# Side chains and strand pairing in a minibinder for a DUF4352 protein

Our target is a DUF4352 domain-containing protein from Actinomadura, possibly just one domain of it, and our binder is an 84-residue miniprotein.

Target sequence: MHLQNGEYKVTATVFSYRQPLRSQVPPRRGGYVYAGLEVRVCLDSGPGASTVSWDPWSLTYPDNTTIETVNSWSDDWFSVPLFPGMDRPLRPGRCLRGWVLFEVPKGKRPGLAEYAPTDVYGDQITDGPSWEL

Starting design: MPLELSERDLAAALAAVRAARARDPSLWHNTKFRPEGEDEEYVLDKVGFNLDRGTLEVVLAAARRDPDGDEVYRRVGQYTIPLQ

Predicted complex (target, then binder):
């Protein structure tokens, strides 16, 4: 899916969603599992490098509750390559691909994945692309 | 402008994360941390191990209380710490 964020043109792609995502260490909260969203973010054009991380990704349930990405992780818990969980520079014409991590209630499947990067004013976009899961 | 942290502060942050991980193997963010010379106590808001690169990556945030008593975090920097 294509979006424009100021002078930046971005293509975000969702390849798969997996629940549970196998991990060597379970989430702290009982009744929760890790989930993964396999994505690619490409900076198609812009005035310079942009900063990307998994922070703009979220999962939305049919009751409109949302789940944000994890804040504690280790890359060796998972056999899949992780999308950057911390800010990384991404230059025009380049892409980053990997798995975005969430902790989700066991046995409940979210309806949507959403991508809401920060706009030029520092606020998250409220009309960014979404994917039915 | 990111808060500047010394090499000693970064080593202390790594030690704090390792201690928190020893107590809870899957939840170690929100660990309290005070850099040397700072009046304010901060938290490690995001904490990720990147073993492929041999680093610990952290986001430091200032912990505040809103009128309802809930903690509010404002990020002060992102840091990459060698695991050695």
């Amino acid at each position: 899916m294509h979006l424009q964020n100021g002078e930046y043109k971005v293509t975000a792609t969702v390849f798969s969603y997996r629940q549970p995502l196998r991990s060597q260490v379970p989430p702290r909260r009982g009744g929760y599992v890790y989930a993964g969203l396999e994505v690619r973010v490409c900076l198609d054009s812009g005035p310079g490098a942009s900063t990307v991380s998994w922070d703009p990704w979220s999962l939305t349930y049919p009751d409109n509750t949302t789940i944000e990405t994890v804040n504690s992780w280790s890359d060796d818990w998972f056999s899949v390559p992780l999308f950057p969980g911390m800010d990384r520079p991404l230059r025009p014409g380049r892409c980053l691909r990997g798995w975005v991590l969430f902790e989700v209630p066991k046995g409940k499947r979210p309806g949507l994945a959403e991508y809401a990067p920060t706009d030029v004013y520092g606020d998250q976009i409220t009309d960014g692309p979404s994917w039915e899961l | 402008m990111p808060l500047e942290l010394s090499e000693r502060d970064l080593a202390a942050a790594l030690a704090a994360v390792r201690a928190a991980r020893a107590r809870d193997p899957s939840l170690w963010h929100n660990t309290k941390f005070r850099p040397e010379g700072e009046d304010e106590e901060y938290v490690l808001d995001k904490v990720g191990f990147n073993l492929d690169r041999g680093t610990l990556e952290v986001v430091l945030a200032a912990a505040r209380r809103d009128p309802d008593g809930d903690e509010v975090y404002r990020r002060v920097g992102q840091y990459t710490i060698p695991l050695q």

The binder lays its second strand alongside the target, with its Val47 and Phe49 hydrogen-bonding backbone to backbone along the target's Asn71, Trp73 and Asp75. A binder loop, from Asp24 to His29, meets the target's Arg28, Ser72 and Trp77. The binder's third and fourth strands cover the target's Met86, Asp87 and Arg88.

All structures and binding effects here are computed estimates that would need experimental confirmation. Each step mutates the incumbent, the best design so far.

## Step 1

Q: Evaluate V47P: better binder, worse binder, or equivalent?

A: A far worse binder, by prediction. The binder's Val47 pairs with the backbone of the target's Asn71 and Trp73, whereas Pro47 keeps no lasting contact and the binder docks differently. Proline lacks an amide hydrogen and fits poorly within a strand, which probably breaks the pairing. The starting design remains the incumbent.

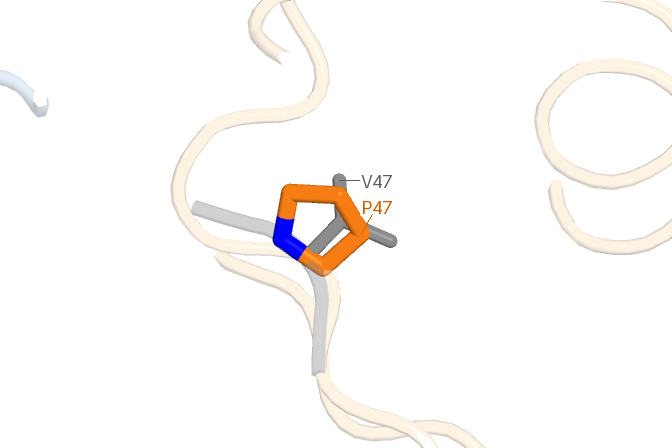
V47P with the designs superimposed, the old side chain gray and the new one orange; target residues, blue in these close-ups, are too distant to appear. In every panel, a dashed line is a polar contact in that particular model; the text goes by what most predictions agree on, which may be fewer bonds.

## Step 2

Q: Relative to the incumbent, does Q78R bind the target more tightly or more loosely?

A: Much more loosely, the model predicts, so it is dropped. On the binder's fourth strand, Gln78 rests against the target's Met86 and Asp87 and hydrogen-bonds to the Asp87 backbone. Arginine trades that bond for a salt bridge with Asp87, but the distant binder loop loses contacts with the target's Pro27, Arg28 and Ser72. A new charge pair may not repay disturbance elsewhere.

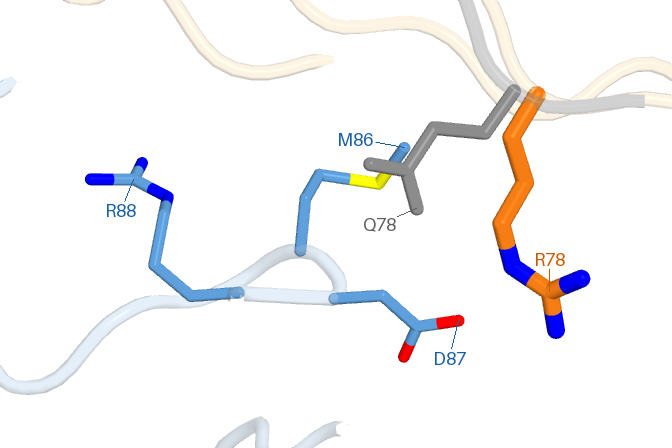
Q78R beside the target's Met86, Asp87 and Arg88.

## Step 3

Q: Is this binder improved by F49T with Q78L?

A: It appears not; predicted binding worsens sharply, and neither is kept. The binder's Thr49 still touches the target's Ser74 but loses phenylalanine's backbone pairing with Trp73 and Asp75. Its Leu78 stays against the target's Met86 and Asp87 without glutamine's hydrogen bond. The frayed pairing is a plausible cause, though we cannot separate the mutations.

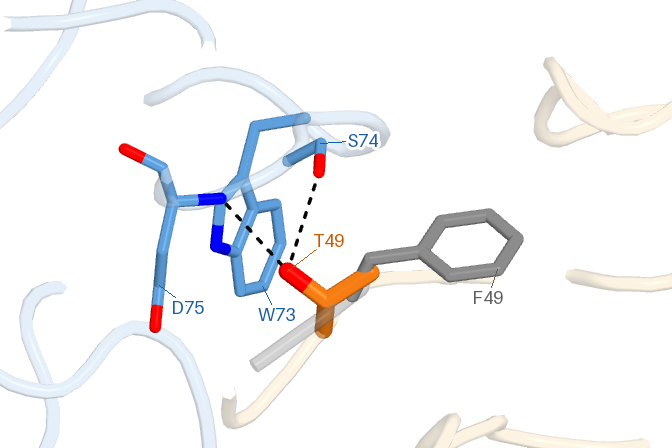
F49T beside the target's Trp73, Ser74 and Asp75.

## Step 4

Q: What happens to binding in the N50Y variant?

A: It likely falls a long way, so asparagine stays. Asn50, on the binder's second strand, only grazes the target's Asp75 and Arg88, yet with tyrosine the model finds no dependable docking. The large ring may not fit beside the paired strands.

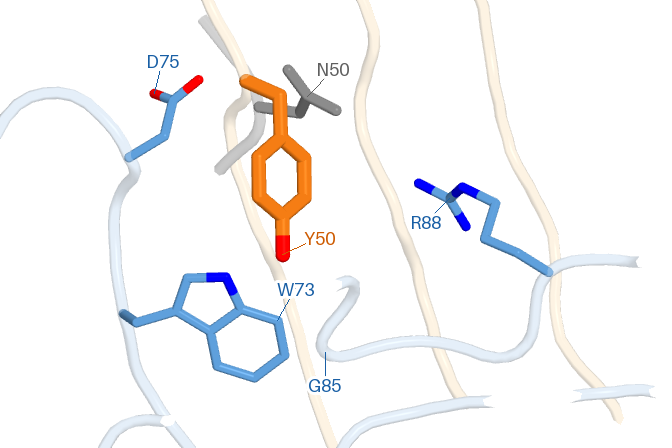
N50Y overlaid on the incumbent's pose, near the target's Trp73, Asp75, Gly85 and Arg88.

## Step 5

Q: How would you rate V59I: better, worse, or equivalent?

A: Equivalent in predicted binding, so the incumbent stands. At this position on the binder's third strand, valine and isoleucine both lean on the target's Met86. Both are branched, nonpolar and comfortable in strands, and the extra carbon seems to add little.

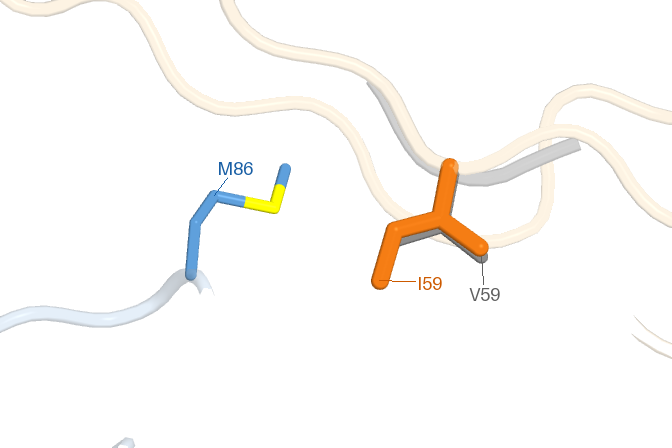
V59I beside the target's Met86.

## Step 6

Q: Compared with the incumbent, is the G48V variant tighter or looser?

A: Far looser, by prediction, and we leave it behind. The binder's Gly48 lies in the middle of the pairing strand, just brushing the target's Trp73 and Met86. With valine, the complex has no reliable placement. Glycine's lack of a side chain may be what lets the strands approach.

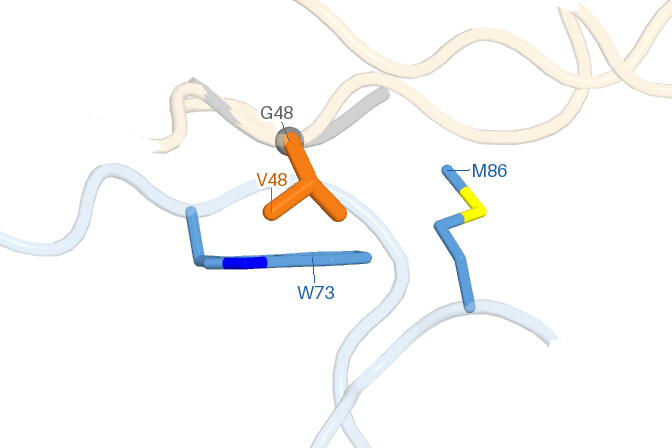
G48V overlaid on the incumbent's pose, near the target's Trp73 and Met86.

## Step 7

Q: Do V47L and G48L together improve this binder?

A: It appears not; computed binding is much weaker, and both are discarded. The pairing of binder position 47 with the target's Asn71 and Trp73 disappears, neither leucine holds a contact, and the binder settles differently. Crowding at position 48 would agree with step 6, but Leu47 could also contribute.

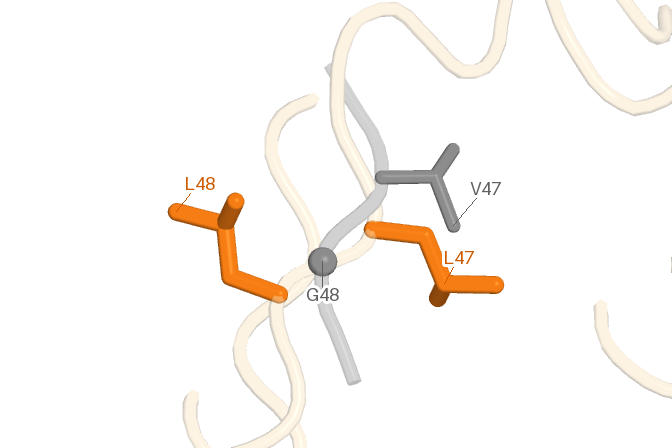
V47L and G48L with the designs superimposed and no target residue near enough to draw.

## Step 8

Q: What happens to binding with V47N and Q78N?

A: It likely drops steeply, and the incumbent stays. No convincing complex emerges to replace the one in which the binder's Val47 pairs with the target's strand and its Gln78 reaches the target's Asp87. Asparagine favors strands less than valine and is shorter than glutamine, so either mutation might be responsible.

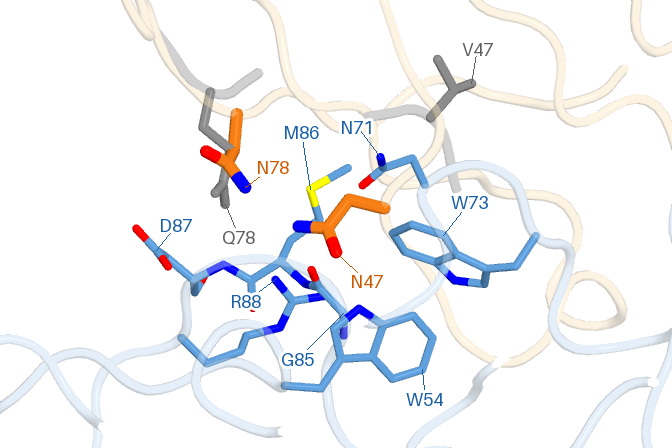
V47N and Q78N overlaid on the incumbent's pose, near target residues including Asn71, Trp73, Met86 and Asp87.

## Step 9

Q: Evaluate V58S: better binder, worse binder, or equivalent?

A: Much worse, the model predicts, so valine is retained. The binder's Val58 has only marginal contact with the target's Met86, yet the serine variant cannot be docked with confidence. The contacts do not explain this; perhaps valine supports the binder's own fold from its third strand.

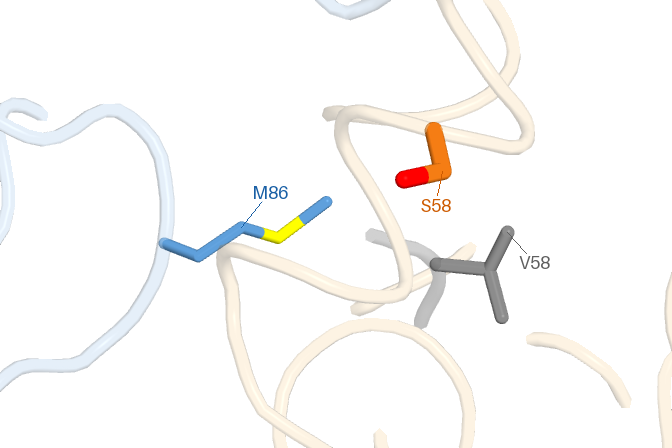
V58S overlaid on the incumbent's pose, near the target's Met86.

## Step 10

Q: Relative to the incumbent, is H29E a tighter or a looser binder?

A: Looser, by prediction, and it is not adopted. In the binder's loop, His29 lies against the target's Asn71 and hydrogen-bonds to Ser72 through both backbone and side chain. Glutamate keeps the Asn71 contact and the side-chain bond but loses the backbone bond. The binder's Ser26 also loses its bonds to the target's Pro26 and Arg28, suggesting that the loop shifts.

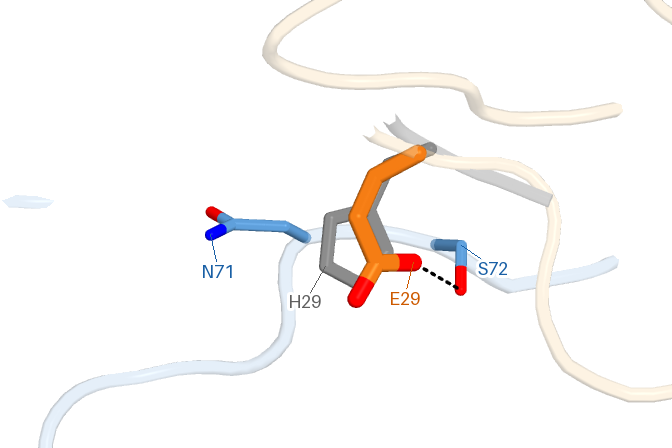
H29E beside the target's Asn71 and Ser72.

## Step 11

Q: Is this binder improved by S26A with L27A?

A: It appears so; predicted binding strengthens, and this variant becomes the incumbent. The binder's Ser26 touches the target's Pro27 and hydrogen-bonds to the backbone of Pro26 and Arg28. Alanine gives these up and rests against Arg28, which binder position 27 touches both as leucine and as alanine. Small side chains may let the loop settle more comfortably, but the contacts offer no clear explanation, and neither mutation can claim the gain alone.

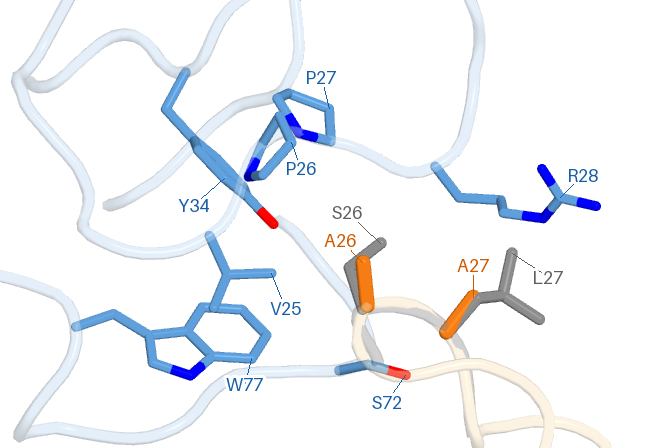
S26A and L27A among target residues including Pro26, Pro27 and Arg28.

## Step 12

Q: What happens to binding when V47M and L51F are introduced?

A: It likely goes down, so neither is carried forward. The binder's Met47 preserves the pairing with the target's Asn71 and Trp73, and its Phe51, like leucine, bonds through its backbone to the target's Asp75 and touches Asp76. The binder's Arg21 gains a salt bridge with that Asp76, but its loop loses contacts, including the backbone bond from Trp28 to the target's Ser72. The larger side chains may together tilt the binder.

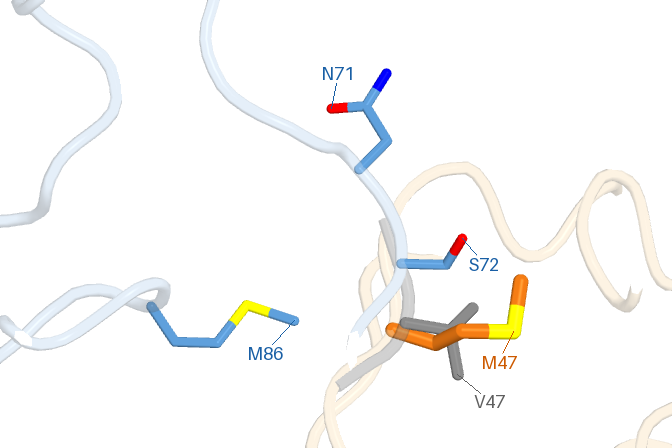
V47M beside the target's Asn71, Ser72 and Met86.

## Step 13

Q: How does H29D fare: better, worse, or equivalent?

A: About equivalent, by prediction, so histidine stays. The binder's Asp29 keeps histidine's contacts with the target's Asn71 and Ser72 and adds a salt bridge to Arg28, while the binder's Asp24 no longer nestles against that arginine. Aspartate preserves the backbone bond that glutamate loses, so geometry seems to matter more here than charge.

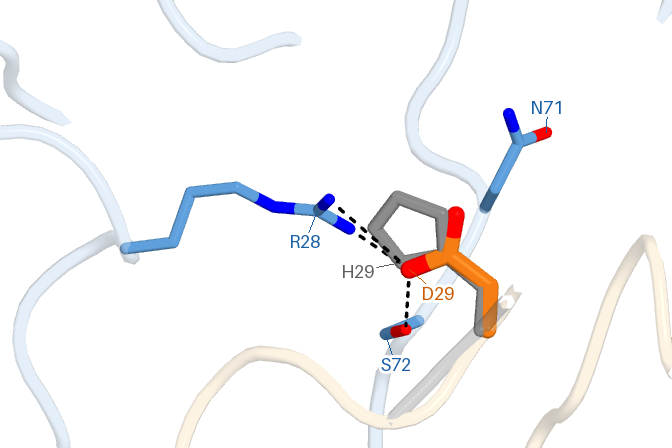
H29D beside the target's Arg28, Asn71 and Ser72.

## Step 14

Q: Against the incumbent, is the variant with A27T and K46L tighter or looser?

A: Far looser in the prediction, with no trustworthy docking, and both are dropped. The binder's Ala27 normally touches the target's Arg28. Its Lys46 stretches along the target's Asn71, Trp73 and Met86, forming a salt bridge with Asp55 and a hydrogen bond to the Gly85 backbone. Leucine can make neither polar link, which makes it a likely suspect without clearing threonine.

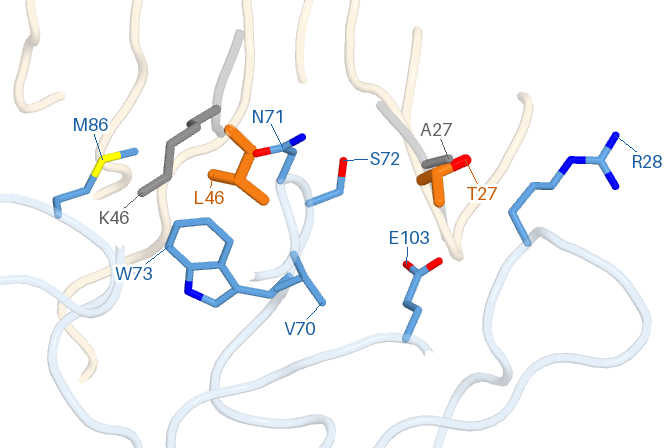
K46L and A27T overlaid on the incumbent's pose, near target residues including Arg28, Asn71, Trp73 and Met86.

## Step 15

Q: Do K46W and R75F improve this binder?

A: It appears not; expected binding worsens greatly, and the incumbent holds. Rings replace the binder's Lys46, paired with the target's Asp55, and its Arg75, which in the incumbent pairs with the target's Asp87. The model cannot settle on a complex. Removing positive charge opposite acidic residues could explain this, as could the added bulk.

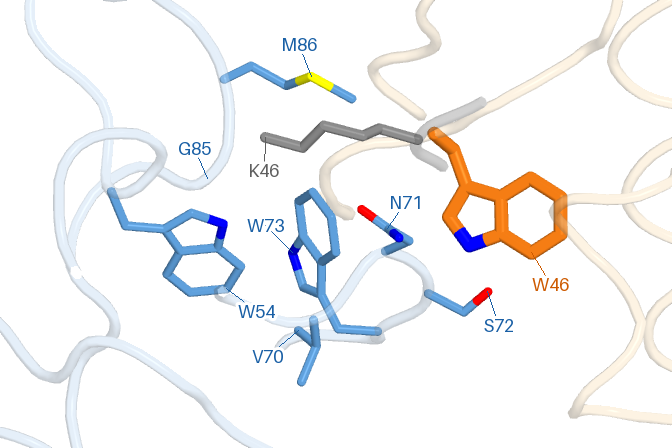
K46W overlaid on the incumbent's pose, near target residues including Asn71, Trp73, Gly85 and Met86.

## Step 16

Q: What happens to binding in the Q78M variant?

A: It likely stays about where it is, so we keep glutamine. The binder's Met78 touches the target's Asp87 but gives up the backbone hydrogen bond and the Met86 contact, while the binder's Arg75 switches from Asp87 to the target's Asp55. Glutamine's bond thus seems dispensable, at least with an uncharged, flexible replacement of similar length.

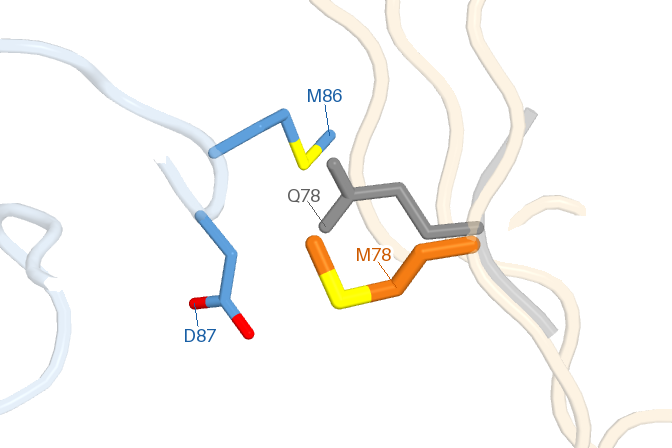
Q78M beside the target's Met86 and Asp87.

## Step 17

Q: Evaluate W28F: better binder, worse binder, or equivalent?

A: A better binder, by prediction, and the new incumbent. Like tryptophan, the binder's Phe28 sits against the target's Ser72, Trp73 and Trp77 and bonds through its backbone to Ser72. The binder's Ala26 now also reaches the target's Pro27. The smaller ring may keep the aromatic contact while seating the loop more snugly.

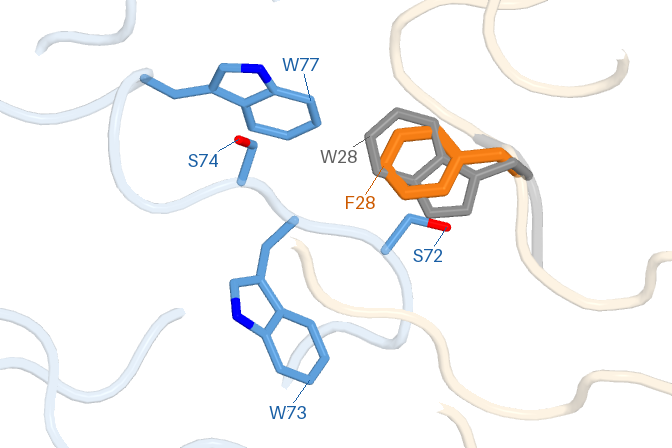
W28F beside the target's Ser72, Trp73, Ser74 and Trp77.

## Step 18

Q: Relative to the incumbent, does G48W bind more tightly or more loosely?

A: Much more loosely, the model predicts, so glycine remains. With tryptophan where the binder's Gly48 skims the target's Trp73 and Met86, no credible docking is found. Together with the valine and leucine variants, this suggests too little room for a bulky side chain.

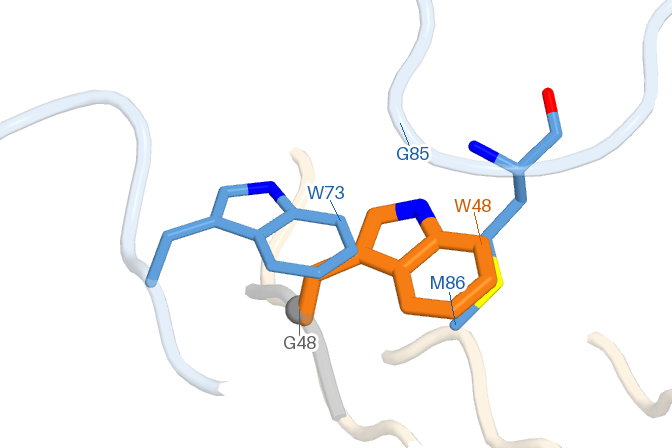
G48W overlaid on the incumbent's pose, near the target's Trp73, Gly85 and Met86.

## Step 19

Q: Is this binder improved by R21V?

A: It appears not; predicted binding falls substantially, and arginine is kept. From the binder's first helix, Arg21 lightly touches the target's Ser74, Asp76 and Trp77, while valine makes no lasting contact. The binder's loop also loses contacts with the target's Pro27, Arg28 and Ser72. Arginine may help position that loop or complement the acidic surface nearby.

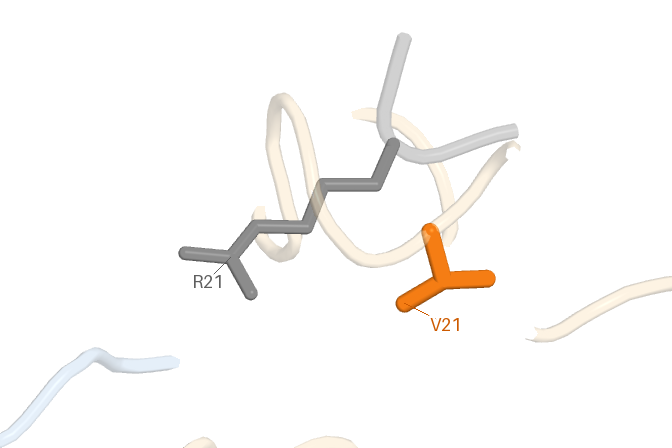
R21V with the designs superimposed and no target residue near enough to draw.

## What this target wants

The best design overall carries S26A, L27A and W28F. It has a confidently modelled interface and is predicted to bind better than the starting design.

Final design: MPLELSERDLAAALAAVRAARARDPAAFHNTKFRPEGEDEEYVLDKVGFNLDRGTLEVVLAAARRDPDGDEVYRRVGQYTIPLQ

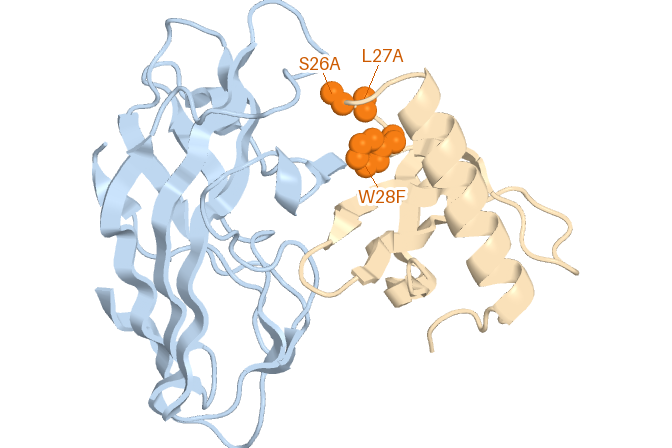
The final complex, with the target pale blue, the binder pale orange and the side chains that differ from the start as orange spheres.

The predictions favor intact backbone pairing with the target from Asn71 to Asp75, carried by the binder's Val47 and Phe49, with glycine between them. In the binder's loop, they favor alanines together at 26 and 27 beside the target's Arg28, phenylalanine at 28 against its tryptophans, and histidine or aspartate at 29 to hold its Ser72.

Elsewhere on the binder, they support keeping positive Lys46 and Arg75 opposite the target's aspartates, although these are only changed in combinations. Binder position 59 accepts valine or isoleucine, and 78 accepts glutamine or methionine.

The predictions disfavor proline in the binder's pairing strand, bulk at 48 or 50, glutamate at 29 and arginine at 78. They also caution against treating the binder's Arg21 and Val58 as spare positions merely because they touch the target so lightly.